# Minibinder mutations against an HTH hxlR-type domain-containing protein

Target sequence: MPTNTFQYCGLDVALEVLSGKWKPIILYHLFRNDAIRFTELWRSIPKVTKKVLLEQLKQLENDALIIREETPAFPPEVRYRISEKGRAMGPALEALEQWANTHATGAVEKMKGQKRLLIQAGTLPTEAH

Starting binder: SSVYDEIEKLVEGDEVLSEFERKAVLSFIEKLKEAKSKAEREKILAFQKLYAEDLLGDAQETAFKYYDLLKKNQ

All structures and binding outcomes here are computed predictions, not measurements.

## Step 1: A24L and L55F

What happens when the binder gets larger side chains in helices 2 and 3?

Result: Predicted binding is far weaker, with no reliable bound pose. In the starting design, Ala24 rests against the target's Pro76 and Leu55 against its Val78. Extra bulk may crowd either spot, but the paired mutations cannot be judged separately.

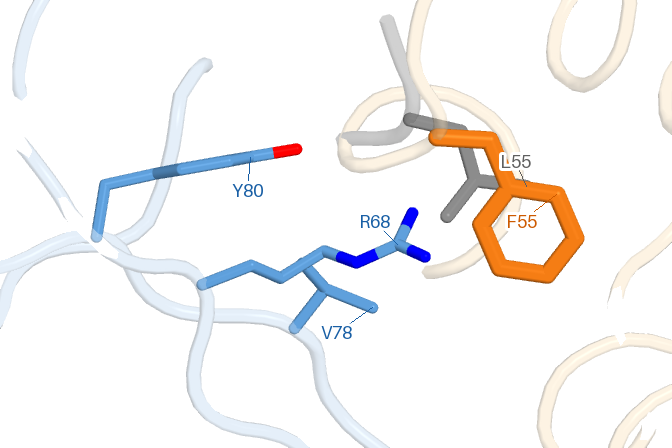
L55F on the earlier pose near the target's Arg68, Val78 and Tyr80, with the old side chain gray, the new one orange and target residues blue. In every panel, a dashed line is a polar contact in that particular model; the text counts only contacts that most of the models share.

## Step 2: F20L and F28L

Can leucines replace two phenylalanines in binder helix 2?

Result: The predicted loss is large. Phe20 covers the target's Glu70, Thr71 and Pro72, whereas Leu20 reaches only Glu70. Leu28 still meets target Phe74 and Pro76, and other contacts shift. Flat rings probably suit this proline-rich loop better, though neither mutation is tested alone.

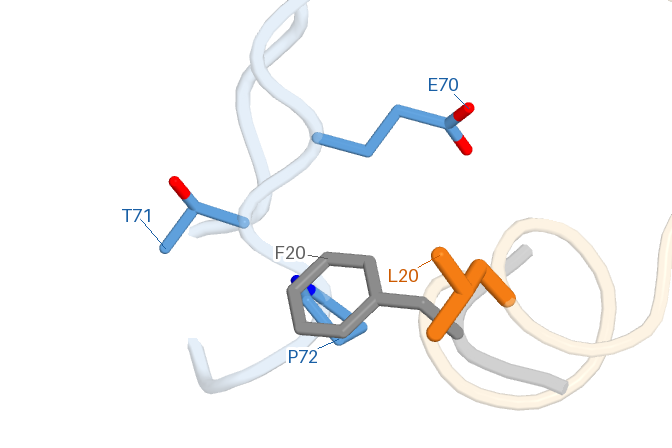
F20L beside the target's Glu70, Thr71 and Pro72.

## Step 3: D54K and L55I

How do a charge reversal and a beta-branched neighbor fare in binder helix 3?

Result: They bring a large predicted loss and an uncertain pose. Asp54 forms a salt bridge with the target's Arg37 and hydrogen-bonds to its Thr39 and the backbone of Phe38 and Thr39. Lysine cannot accept those bonds and would likely repel Arg37. Ile55 may also contribute.

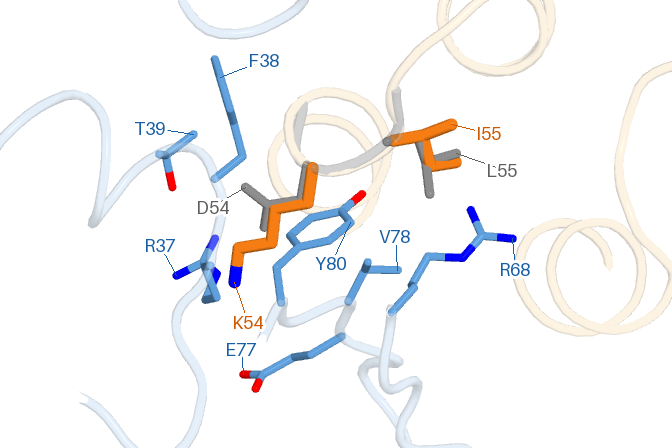
D54K and L55I on the earlier pose, near target residues including Arg37, Thr39 and Val78.

## Step 4: A24V and L50Y

What about valine in binder helix 2 with tyrosine in helix 3?

Result: Predicted binding is much weaker, and no placement is convincing. The original Leu50 only grazes the target's Arg37. Both enlargements of Ala24 have now accompanied losses, suggesting little room beside target Pro76, although each came with a second mutation.

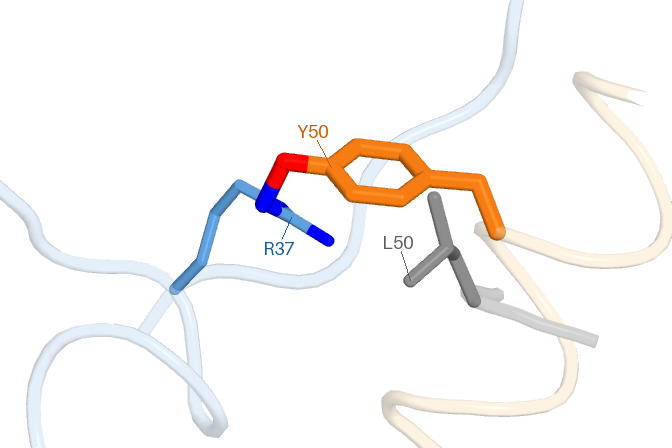
L50Y beside the target's Arg37.

## Step 5: E21W

What does tryptophan do in place of this helix 2 glutamate?

Result: A large predicted loss follows, without a dependable pose. The binder's Glu21 forms a salt bridge with the target's Arg68 while lying near its like-charged Glu70. Tryptophan removes both interactions and adds bulk, so the bridge or the compact fit seems to outweigh any repulsion.

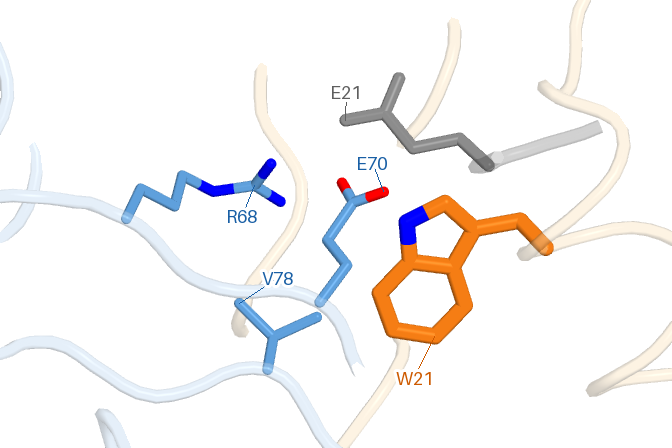
E21W among the target's Arg68, Glu70 and Val78.

## Step 6: D54Y

How does the binder respond to tyrosine at position 54?

Result: Predicted binding is far weaker, and the pose is unresolved. This single mutation removes the carboxylate that engages the target's Arg37 and Thr39. Together with step 3, it suggests that the site needs a short, acidic hydrogen-bond acceptor.

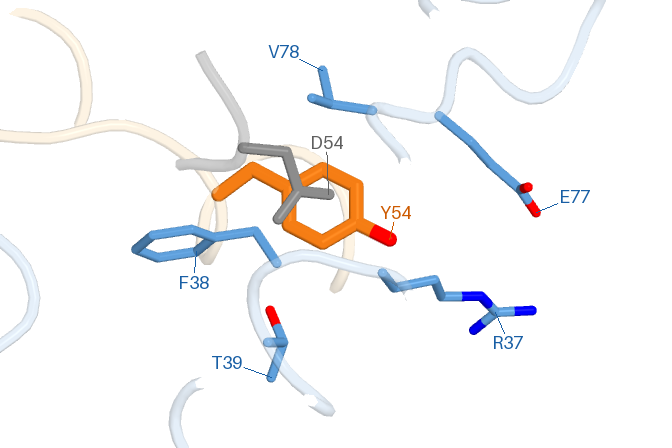
D54Y near target residues including Arg37, Phe38 and Thr39.

## Step 7: K31M

What if this lysine in binder helix 2 becomes methionine?

Result: The model predicts a large loss and cannot place the binder with confidence. Lys31 lies against the target's Phe74, a ring that methionine would ordinarily suit. The contacts do not explain this outcome.

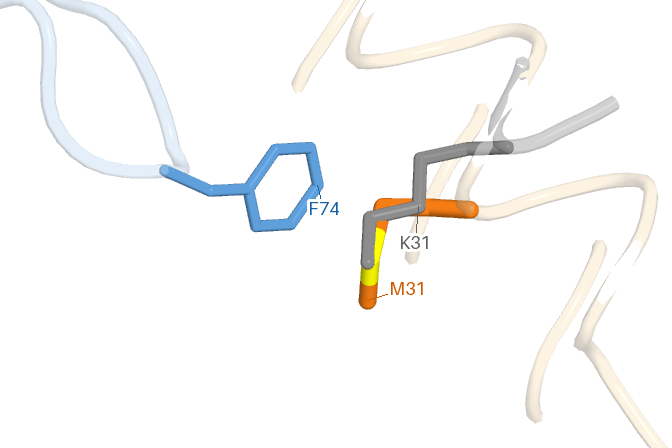
K31M beside the target's Phe74.

## Step 8: L50E

What comes of adding an acid to binder helix 3?

Result: This is a predicted gain, and the variant becomes the best design so far. Like leucine, Glu50 only brushes the target's Arg37. Attraction between opposite charges may help, though no new contact demonstrates it.

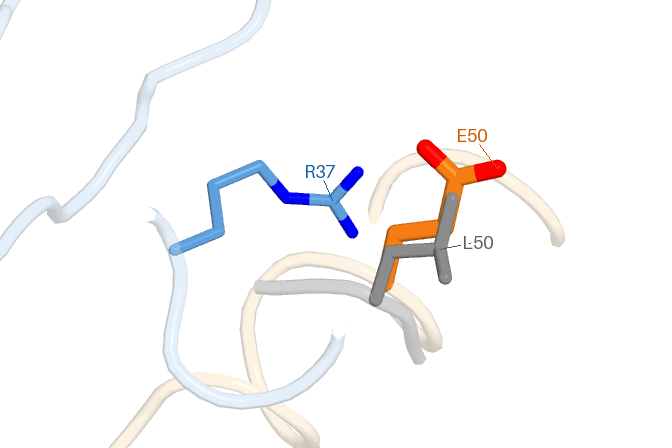
L50E beside the target's Arg37.

## Step 9: F47E and E50D

How do glutamate at 47 and aspartate at 50 work together in binder helix 3?

Result: Predicted binding becomes much weaker, with no trustworthy pose. Phe47 lies against the target's Phe74 and Pro75, a nonpolar surface that probably suits a charge poorly. Asp50 shortens a side chain that has little contact to lose.

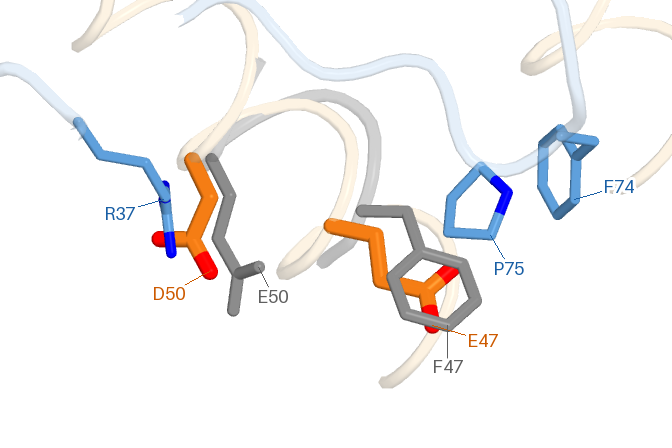
F47E and E50D near the target's Arg37, Phe74 and Pro75.

## Step 10: Q60E

What happens when this glutamine in binder helix 4 becomes an acid?

Result: Predicted binding is weaker. Gln60 sits against the target's Leu54, while Glu60 merely skims its Lys50, perhaps giving up packing without gaining a proper charge pair. The binder's Asp54 also loses hydrogen bonds to target Phe38 and Tyr80, and Glu21 loses its packing against target Arg68.

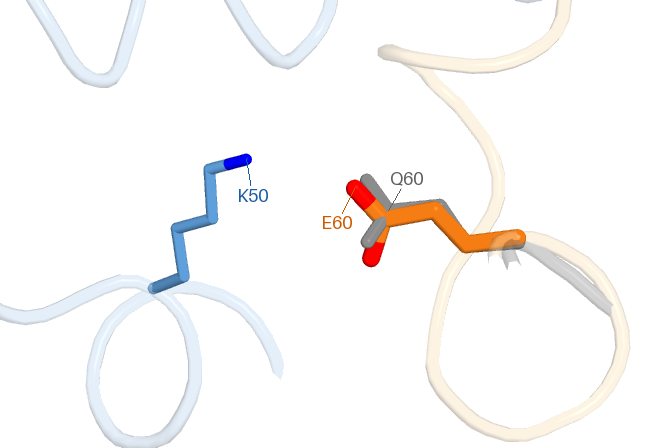
Q60E near the target's Lys50, with the old binder laid onto the new pose.

## Step 11: E50D

Does the length of the acid at binder position 50 matter?

Result: Predicted binding is about the same, so Glu50 stays. Both acids make only glancing contact with the target's Arg37. This tolerance points to F47E as the likely cause of the loss in step 9.

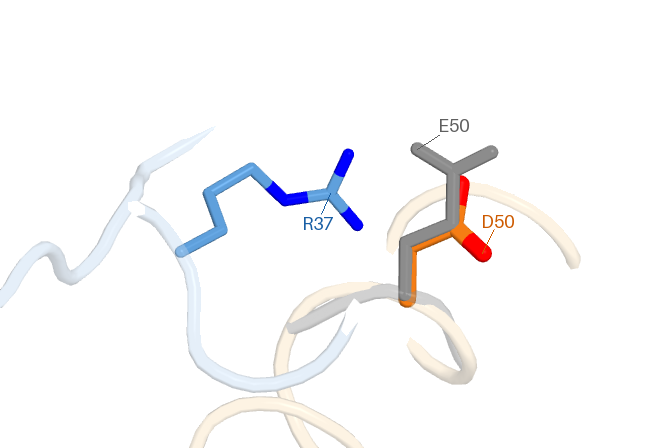
E50D beside the target's Arg37.

## Step 12: K31A and Y51F

What follows from trimming a lysine in binder helix 2 and a tyrosine in helix 3?

Result: Predicted binding is stronger, and both mutations join Glu50 in the best design so far. Ala31 still touches the target's Phe74, and Phe51 keeps the tyrosine's contacts with target Pro76 and Val78. Shedding polar groups near nonpolar surfaces may help, but Met31 also removed a charge and fared poorly, so size may matter too. Neither mutation can be credited alone.

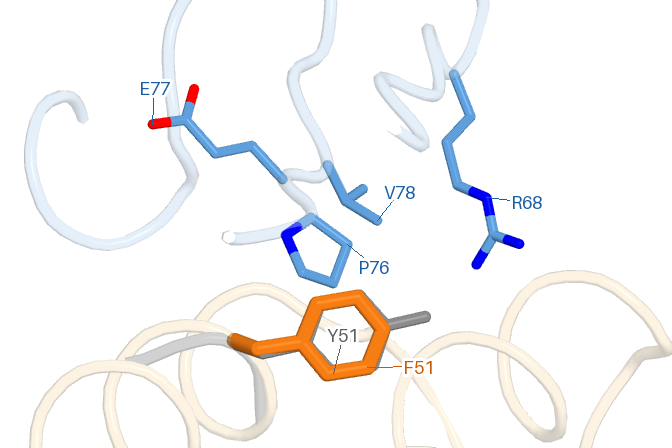
Y51F among the target's Arg68, Pro76, Glu77 and Val78.

## Step 13: Q60E

How does Glu60 fare in the binder that now carries Ala31 and Phe51?

Result: It again gives a predicted loss. Glu60 leaves the target's Leu54 and finds no lasting partner, which may be the cost. Binder Glu50 now packs against target Arg37, but Phe51 loses target Val78, and Asp54 drops the same two hydrogen bonds as in step 10.

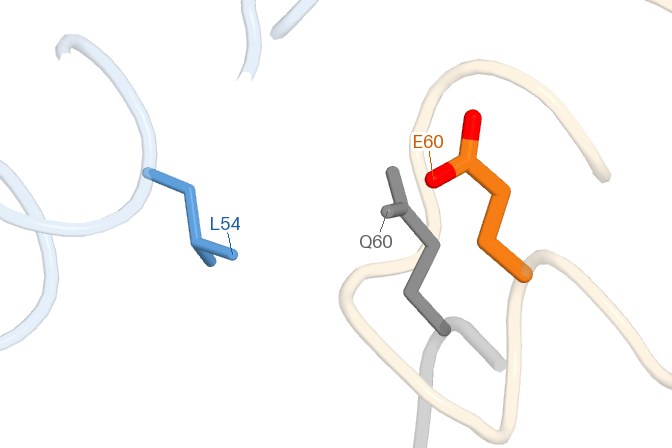
Q60E near the target's Leu54.

## Step 14: E21W

What does Trp21 do in the updated binder?

Result: As before, the predicted loss is large and the pose is in doubt. Glu21's salt bridge with the target's Arg68 is removed again, strengthening the case for an acid here.

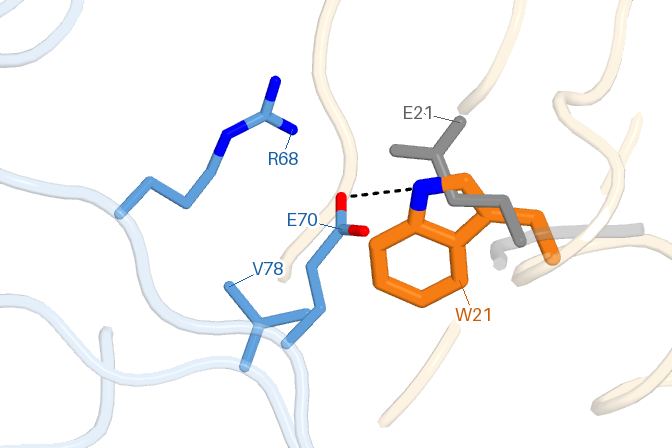
E21W near the target's Arg68, Glu70 and Val78.

## Step 15: E50R and L56G

What about arginine in binder helix 3 with glycine in the following loop?

Result: Predicted binding is essentially unchanged, and neither mutation is kept. Glu50 forms a salt bridge with the target's Arg37 in the best design so far. Arg50 instead packs against that like charge and pairs with target Glu77. Gly56 gives up leucine's contacts with target Leu57, Lys58 and Tyr80, barely reaching Leu54. The effects may offset each other, or both may be small.

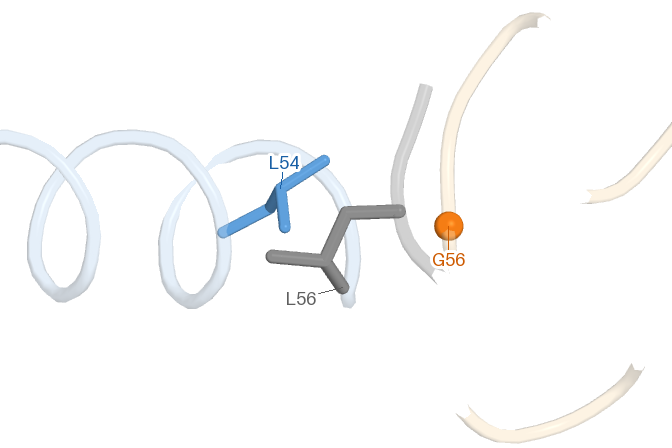
L56G near the target's Leu54, with the old binder laid onto the new pose.

## Step 16: L56G and Q60E

How does the binder fare with both the loop glycine and the helix 4 glutamate?

Result: The pair gives a predicted gain, and both mutations are kept. Glu60 now forms a salt bridge with the target's Lys50, Gly56 lightly touches its Phe38 and Leu54, and binder Ile44 reaches target Phe74. Since Q60E alone gave a loss in this same design, glycine's small size or flexibility probably lets the acid find its partner. The Phe51 and Asp54 contacts lost in step 13 vanish here too, so they seem dispensable.

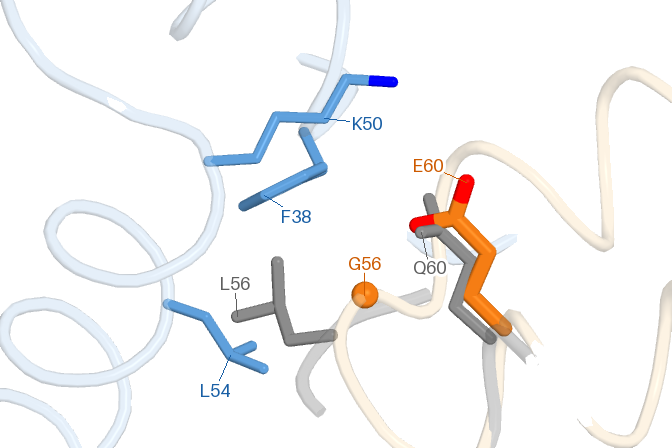
L56G and Q60E near the target's Phe38, Lys50 and Leu54, with the old binder laid onto the new pose.

## The final design

The best design overall carries K31A, L50E, Y51F, L56G and Q60E. Its predicted binding is far stronger than the starting binder's, with a confidently modelled interface.

Final binder: SSVYDEIEKLVEGDEVLSEFERKAVLSFIEALKEAKSKAEREKILAFQKEFAEDLGGDAEETAFKYYDLLKKNQ

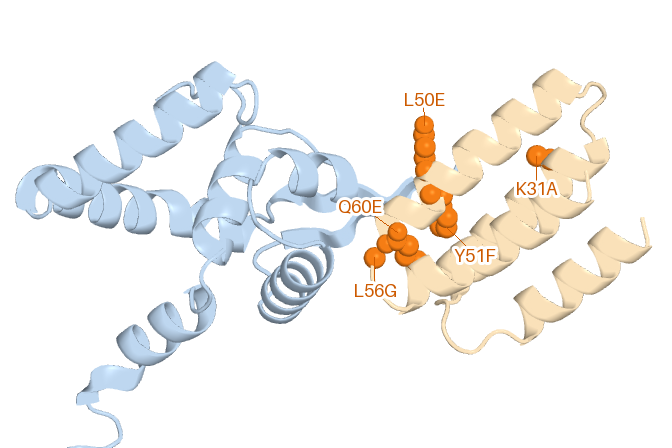
The final complex, with the target pale blue, the binder pale orange and the mutated side chains as orange spheres.

## What this target wants

The predictions favor nonpolar cover for the target's loop from Pro72 to Pro76. The binder supplies it through aromatic rings at 20, 28, 47 and 51, assisted by Ile44 and small alanines at 24 and 31.

They also favor acids facing the target's positive charges: Glu21 for Arg68, Asp54 for Arg37 and the nearby Thr39, and Glu60 for Lys50 when Gly56 accompanies it. At binder position 50, glutamate is preferred to leucine, and aspartate does about as well.

The predictions argue against replacing the binder's Glu21 or Asp54 with bulky residues, putting methionine at 31 or an acid at 47, and using Glu60 while Leu56 remains. Enlarging Ala24 or shrinking Phe20 and Phe28 also looks risky, though that evidence comes only from paired mutations.